Fitting a nanobody to a mixed surface on Immunity protein 63

The site on this Immunity protein 63 domain-containing protein from Clostridia posed a problem of mixed chemistry. Aromatic and aliphatic side chains lay between an acidic patch and a basic one, so a binder had to cover nonpolar surface while accommodating charges of both signs. All structures and binding effects described here came from computation, not measurement.

The target sequence: MISFKQNEYNKILNEINKKLSTCGYTIDDLFFHHLHFDIKFTDPFGVYIAIEKQSYIVYYLNIHGVENKETFSTREELIFQIIWDGVVNYTLQTYKNNYRKAALDLLRKIDINYYNRIVSRKSLSL

The starting nanobody: QVQLQESGGGLVQAGGSLRLSCAASGRSIFRFGMGWFRQAPGKEREFVAAIIGLGGYTNYADSVKGRFTISRDNAKNTVYLQMNSLKPEDTAVYYCAADRYQLGGRDYDYWGQGTQVTVSS

In silico complex, binder last:
């Protein structure tokens, strides 16, 4: 039997994998193997996606434990933010100062609606 | 909603050092692109330094490279600007800014109220 938490984790993972597979990336590529599910906090550099009391929570760890957390009201908002965080993190490491164009180009390949959401929100004076 | 408060400004002799702090409240800023900007009297606001991404990638204006260091303490929800070898041309109001999407550029979502730095010759 799949619990509510496990079902939600599967939905999150499946949606992310589906979006990334269309452009040849994995979630591990974007986060360098530091993205995890649930609250078994074993990775001191980990980003953990959890469900608590019907809320979506992201925990950010350091060597001293939970450094920060952020709560999202919907799965859709969580997934948008996680994908964008991953894209920025990956492209910063790969392209350094030239990361902005690479990040936007990659996001556009991953999900055009996410791309439009980012570009429509602010003026990009590149 | 994020509120940013700068501190640590003041009067310092040329060649001296100051450390600016930017305390954030309302939300954790660890995921935000954080930046320092400055504006001298009669001039446009200019970029100084940024810290971006989960890994803390840093970028600096050419005029401050090697003298200024941006850093972030996520546990304290605070960003710092260490300013060494200060020059009279560093005199300005220094602003902390936060960019929710980490794109950089000139359009940041949240801004502090500024702290005055004055470097005497």
């Amino acid at each position: 039997m799949i619990s509510f938490k496990q079902n939600e984790y599967n939905k999150i993972l499946n949606e992310i994998n589906k979006k990334l597979s269309t452009c040849g990336y994995t979630i591990d590529d974007l986060f360098f193997h530091h993205l995890h599910f649930d609250i078994k906090f074993t990775d001191p550099f980990g980003v953990y996606i959890a469900i608590e009391k019907q809320s979506y929570i992201v925990y950010y760890l350091n060597i001293h434990g939970v450094e920060n957390k952020e709560t999202f009201s919907t799965r859709e908002e969580l997934i948008f933010q996680i994908i964008w965080d991953g894209v920025v993190n990956y492209t910063l490491q790969t392209y350094k100062n030239n990361y902005r164009k690479a990040a936007l180009d990659l996001l556009r390949k991953i999900d055009i609606n996410y791309y439009n959401r980012i570009v429509s929100r602010k003026s990009l004076s590149l | 909603q994020v509120q940013l408060q700068e501190s640590g400004g003041g009067l310092v002799q040329a060649g001296g050092s100051l450390r600016l702090s930017c305390a954030a409240s309302g939300r954790s800023i660890f995921r935000f692109g954080m930046g320092w900007f400055r504006q001298a009297p009669g001039k446009e606001r200019e970029f100084v330094a940024a810290i971006i991404g989960l890994g803390g990638y840093t970028n600096y204006a050419d005029s401050v490279k090697g003298r200024f260091t941006i850093s972030r303490d996520n546990a304290k929800n605070t960003v710092y600007l260490q300013m060494n070898s200060l020059k009279p041309e560093d005199t300005a109001v220094y602003y902390c800014a936060a960019d929710r999407y980490q794109l950089g550029g000139r359009d940041y979502d949240y801004w502090g109220q500024g702290t005055q730095v004055t470097v005497s010759s």

Residues are numbered sequentially along each chain, not by an antibody scheme. In the starting model, the binder's CDR1 faced the acidic patch around target E70 and D85, CDR2 lay against target N89 and L92, and CDR3 reached from target W84 toward the basic R100, R121 and K122. Each variant was built on and compared with the template, the best design so far, and substitutions always refer to the binder.

S28Y, in CDR1, was predicted to weaken binding. The serine had hydrogen-bonded to target N68, and the variant could not be placed reliably. A bulky ring may have been a poor replacement for that short polar contact.

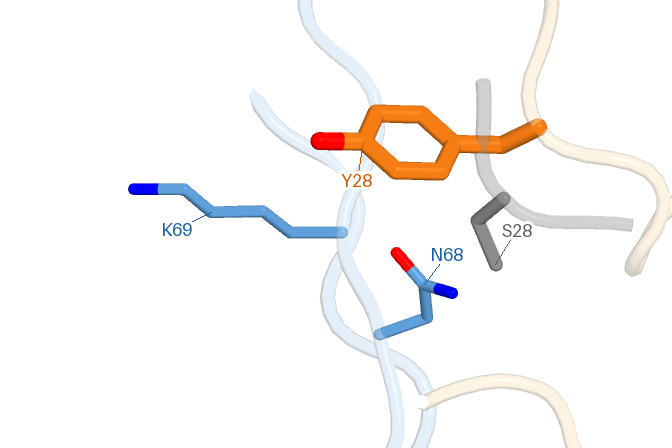
S28Y beside target N68 and K69, with the old side chain gray, the new one orange and target residues blue. Each close-up shows one of several predicted models, with close polar atoms joined by dashes; the text counts only contacts that most of the models share.

With L103D, in CDR3, computed binding went down. The leucine had rested against target W84, L104 and L124, its backbone bonded to target Y99. No dependable pose emerged, but a short carboxylate would be costly to bury among those nonpolar groups.

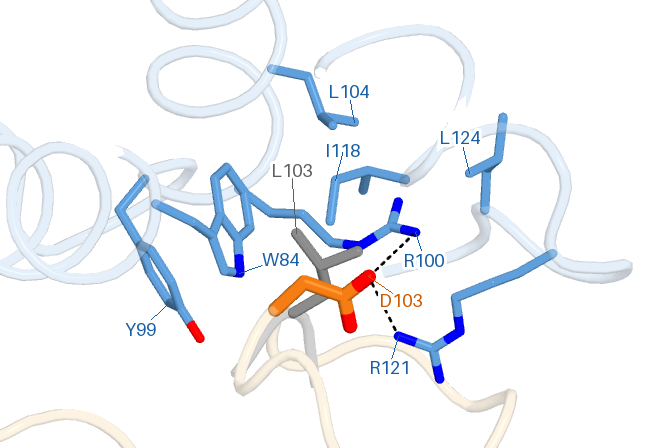
L103D among target W84, Y99, L104 and L124.

R31K/L54P was predicted to be damaging. Binder R31 had formed salt bridges with target E70 and D85, hydrogen-bonded to target Y60 and leaned on target Q81, while L54 in CDR2 touched target N89. Lysine lacks arginine's broad hydrogen-bonding head and proline constrains the backbone, so either could have been responsible; the variant's placement was uncertain.

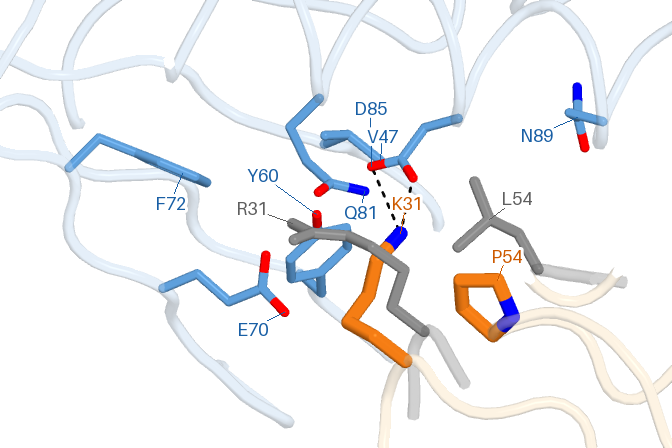
R31K/L54P with target Y60, E70, D85 and N89.

Q102W/L103E, in CDR3, was predicted to be tolerated. The pose shifted. Where the glutamine had touched target V88 and bonded through its backbone to target Y99, the tryptophan covered target V88 and L92 and hydrogen-bonded to target W84 and D85. The glutamate only grazed the leucine's nonpolar patch, and binder Y101 lost its hold on target W84. Gains and losses may have cancelled, and the template was kept.

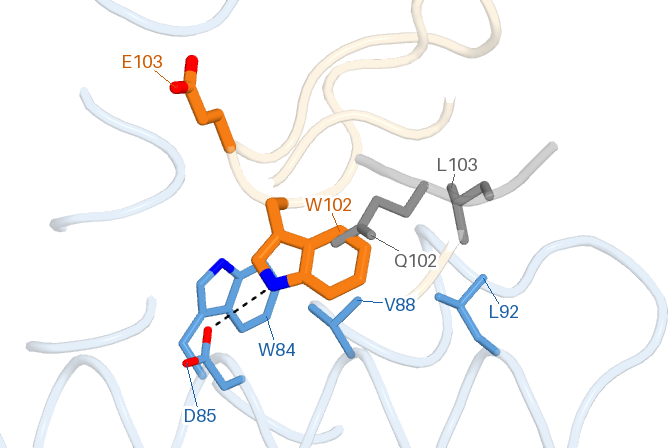
Q102W/L103E with target W84, D85, V88 and L92, the old binder laid onto the new pose.

Computed binding fell sharply with G53Y/L103S, and no trustworthy pose was found. The CDR2 glycine had only brushed target L92. A tyrosine might have crowded that spot, while serine gave up the leucine's nonpolar bulk; the two effects could not be separated.

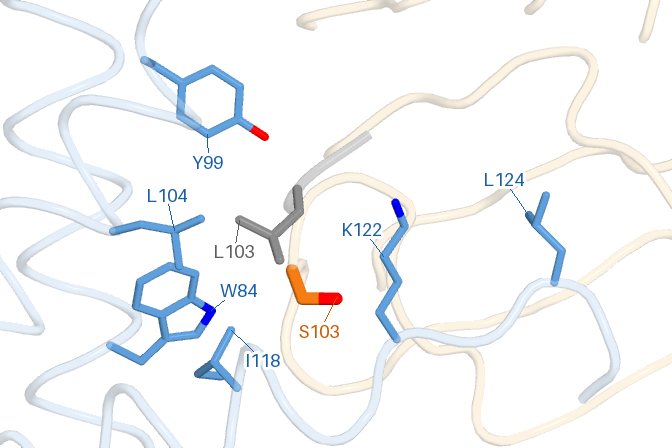
L103S near target W84, L104 and L124.

L54A/R100Y was predicted to weaken binding. It trimmed the leucine touching target N89 and removed a CDR3 positive charge that had sat close to target R121. Any relief of repulsion was apparently insufficient, though without a reliable pose the cause stayed open.

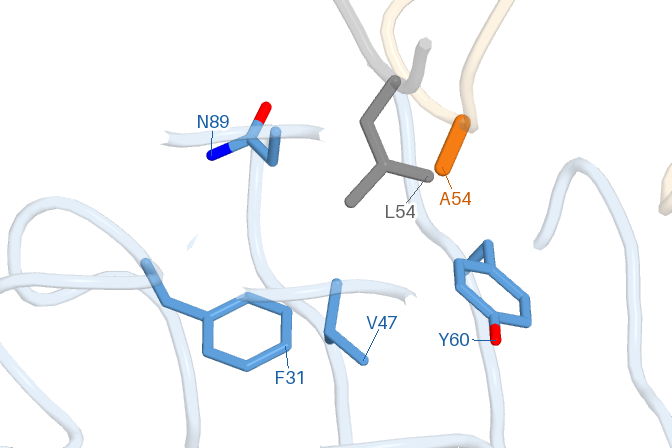
L54A near target F31, V47, Y60 and N89.

R106D left computed binding essentially unchanged. Neither side chain at this CDR3 position made lasting contact with the target, which probably explained the indifference to charge reversal. Binder F30 gained contact with target E67, but the template stayed.

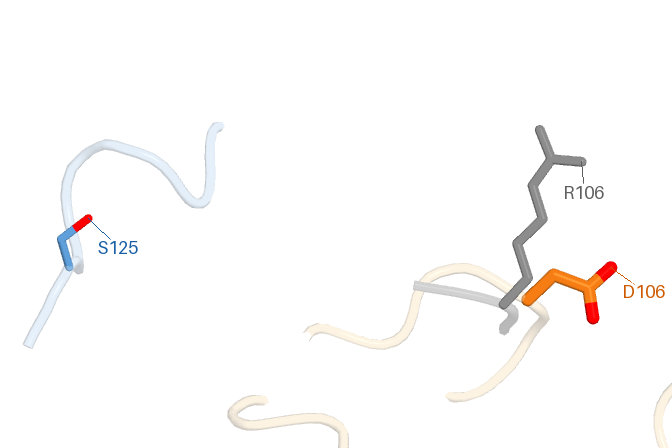
R106D near target S125.

The pair R27H/G104S was predicted to be tolerated. In CDR1, histidine lost the arginine's salt bridge to target E70. In CDR3, serine replaced glycine's fleeting contacts with hydrogen bonds to target R100 and K122, while binder L103 lost its backbone bond to target Y99. This looked like an even trade, and neither substitution was retained.

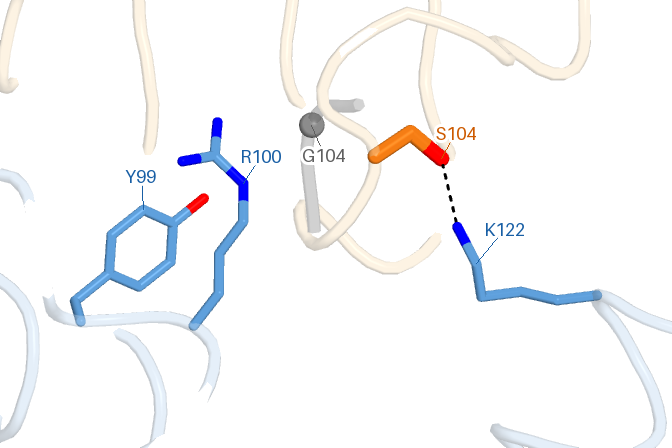
G104S with target Y99, R100 and K122.

For F30R/Y57S, computed binding went down. Binder F30 in CDR1 had lain against target Y60 and N68; Y57 in CDR2 had covered target L92 and K96 and hydrogen-bonded to target N97. The variant had no well-defined pose, plausibly because it lost one or both of these aromatic surfaces.

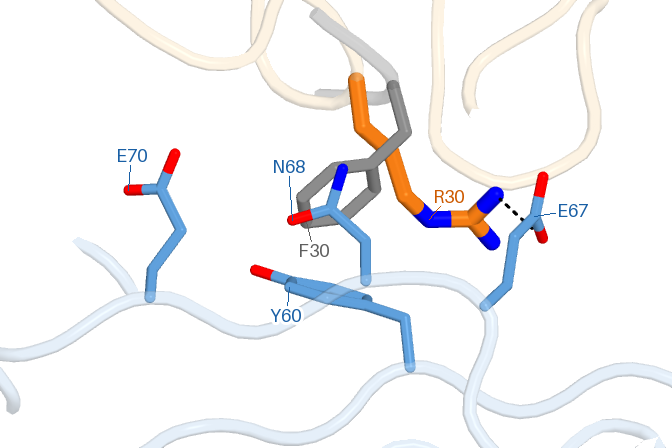
F30R near target Y60, E67, N68 and E70.

L54Y/R100E was predicted to strengthen binding greatly. Where leucine had touched target N89, tyrosine spread across target F31, V47, Y60, D85 and N89 and hydrogen-bonded to the last. Its ring and hydroxyl seemed well suited to this partly nonpolar, partly polar surface. The glutamate made little contact with target R121 but removed the like-charge pairing. Both could have helped, and together they entered the template, although binder Y101 no longer rested on target W84.

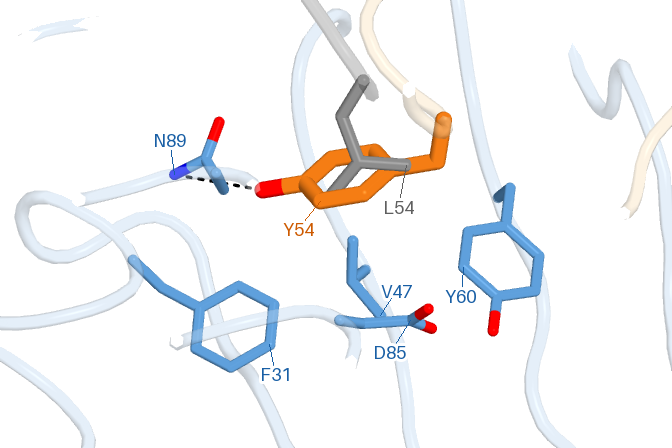
L54Y with target F31, V47, Y60, D85 and N89.

L103D/G105Y, in CDR3, was predicted to be severely damaging. In this template the leucine contacted target W84, R100, L104 and K122, with backbone bonds to target Y99 and R100. Aspartate kept only a glancing contact with target R100, which the tyrosine, like the glycine before it, merely skimmed. Binder N59 and Y101 also lost contacts. Given the earlier result for L103D alone, the aspartate was the likelier cause.

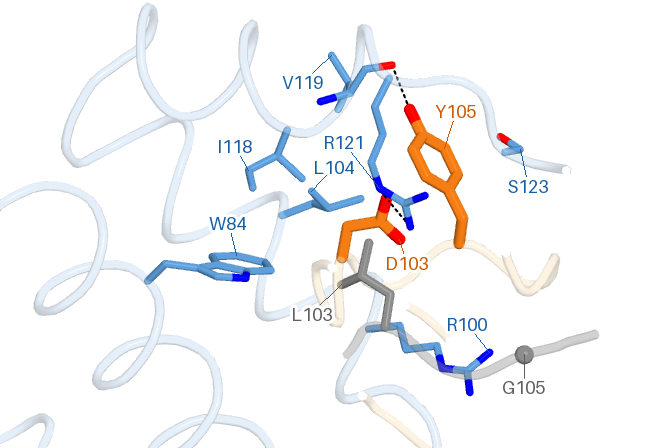
L103D/G105Y with target W84, R100, L104 and I118.

D99T/G105R was predicted to weaken binding. Threonine lost the aspartate's salt bridge to target K122, and arginine found no steady partner. Contacts elsewhere rearranged, with binder I52 leaving target Y99. Both substitutions made CDR3 more positive, which probably suited the basic patch poorly.

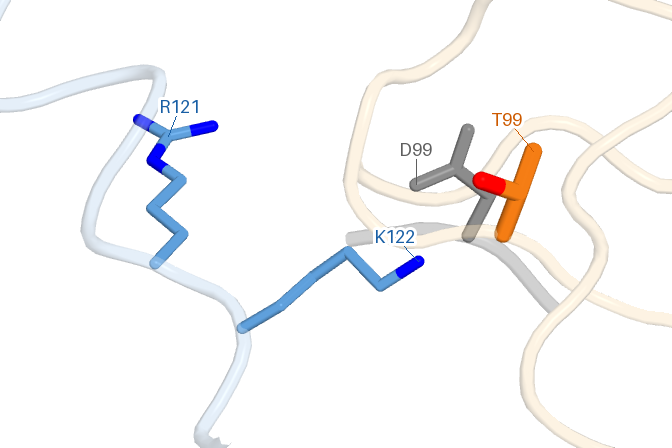
D99T near target R121 and K122.

G105D made no appreciable difference to computed binding. The glycine had scarcely reached target R100 and the aspartate formed no stable contact, suggesting that negative charge alone, without a partner, offered little here. The template was unchanged.

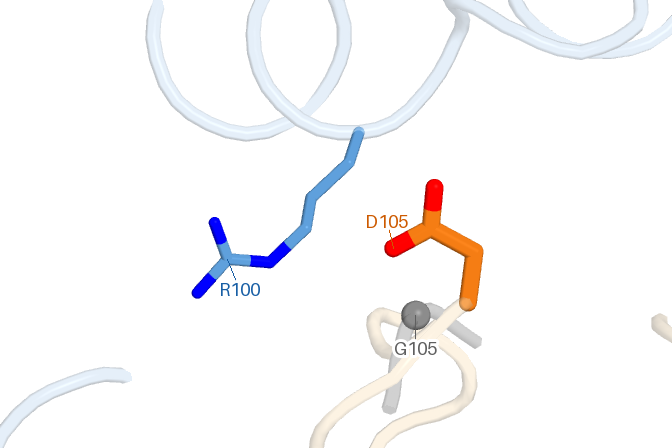
G105D near target R100.

N59Q/Q102H was predicted to be advantageous. In CDR2, the longer glutamine kept the asparagine's hydrogen bond to target N97 and also lay against that residue. In CDR3, histidine preserved the backbone bond to target Y99. A closer fit may have helped, but these modest contact changes did not show which substitution mattered. Both joined the template.

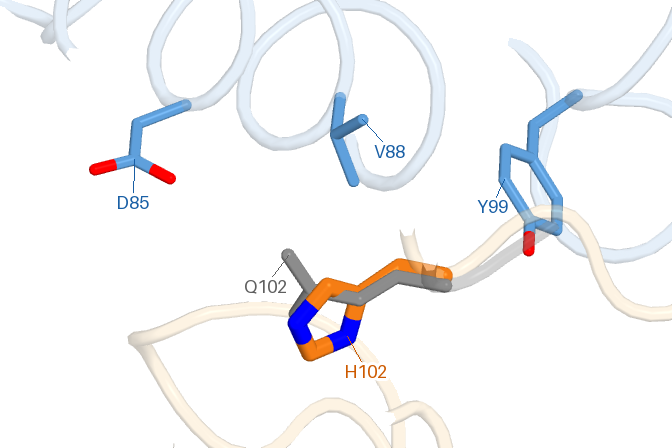
Q102H with target D85, V88 and Y99.

With G55N, computed binding went up. The CDR2 glycine had made no persistent contact, whereas asparagine hydrogen-bonded to target N89, a likely source of the gain since amides can both donate and accept such bonds. Binder framework residue N74 gained contact with target N68, and binder F30 lost it with target E67. The substitution was carried forward.

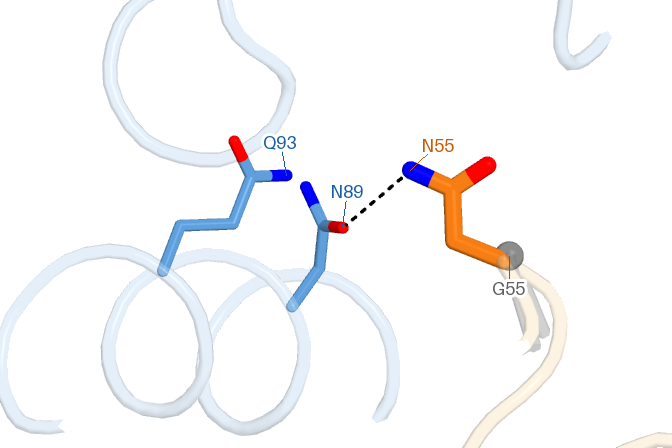
G55N with target N89 and Q93.

The best design overall carried L54Y/G55N/N59Q/R100E/Q102H. It had a confidently modelled interface and was predicted to bind far more strongly than the starting nanobody.

Its sequence: QVQLQESGGGLVQAGGSLRLSCAASGRSIFRFGMGWFRQAPGKEREFVAAIIGYNGYTQYADSVKGRFTISRDNAKNTVYLQMNSLKPEDTAVYYCAADEYHLGGRDYDYWGQGTQVTVSS

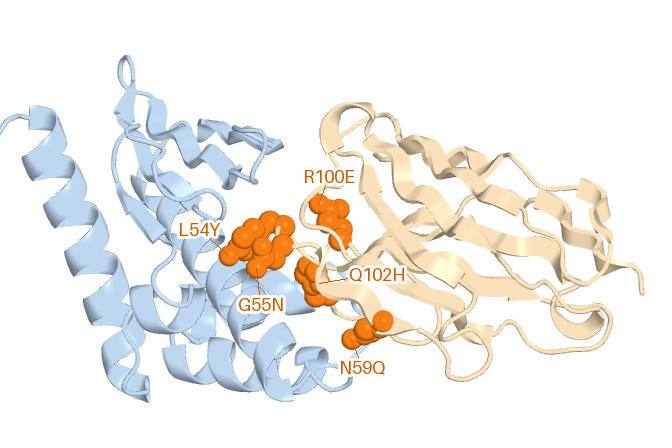
The final complex, with the target pale blue, the binder pale orange and side chains that differ from the start as orange spheres.

Taken together, the predictions favored an aromatic and polar CDR2: Y54 across target F31, V47 and Y60, N55 bonding to target N89, I52 and Y57 over target L92, and Q59 at target N97. In CDR1 they supported keeping F30 against target Y60 and R31 bridging target E70 and D85. In CDR3, the favored design placed H102 against target W84, V88 and Y99, nonpolar L103 against target L104, and acidic residues at binder positions 99 and 100 near the basic patch, with D99 finally pairing with target R100. Many of these preferences rested on paired substitutions and remained inferences. The clearest things to avoid were aspartate at binder position 103 and tyrosine at 28; more tentatively, the predictions argued against stripping the binder's aromatic contacts, shrinking or constraining position 54, or making CDR3 more positive.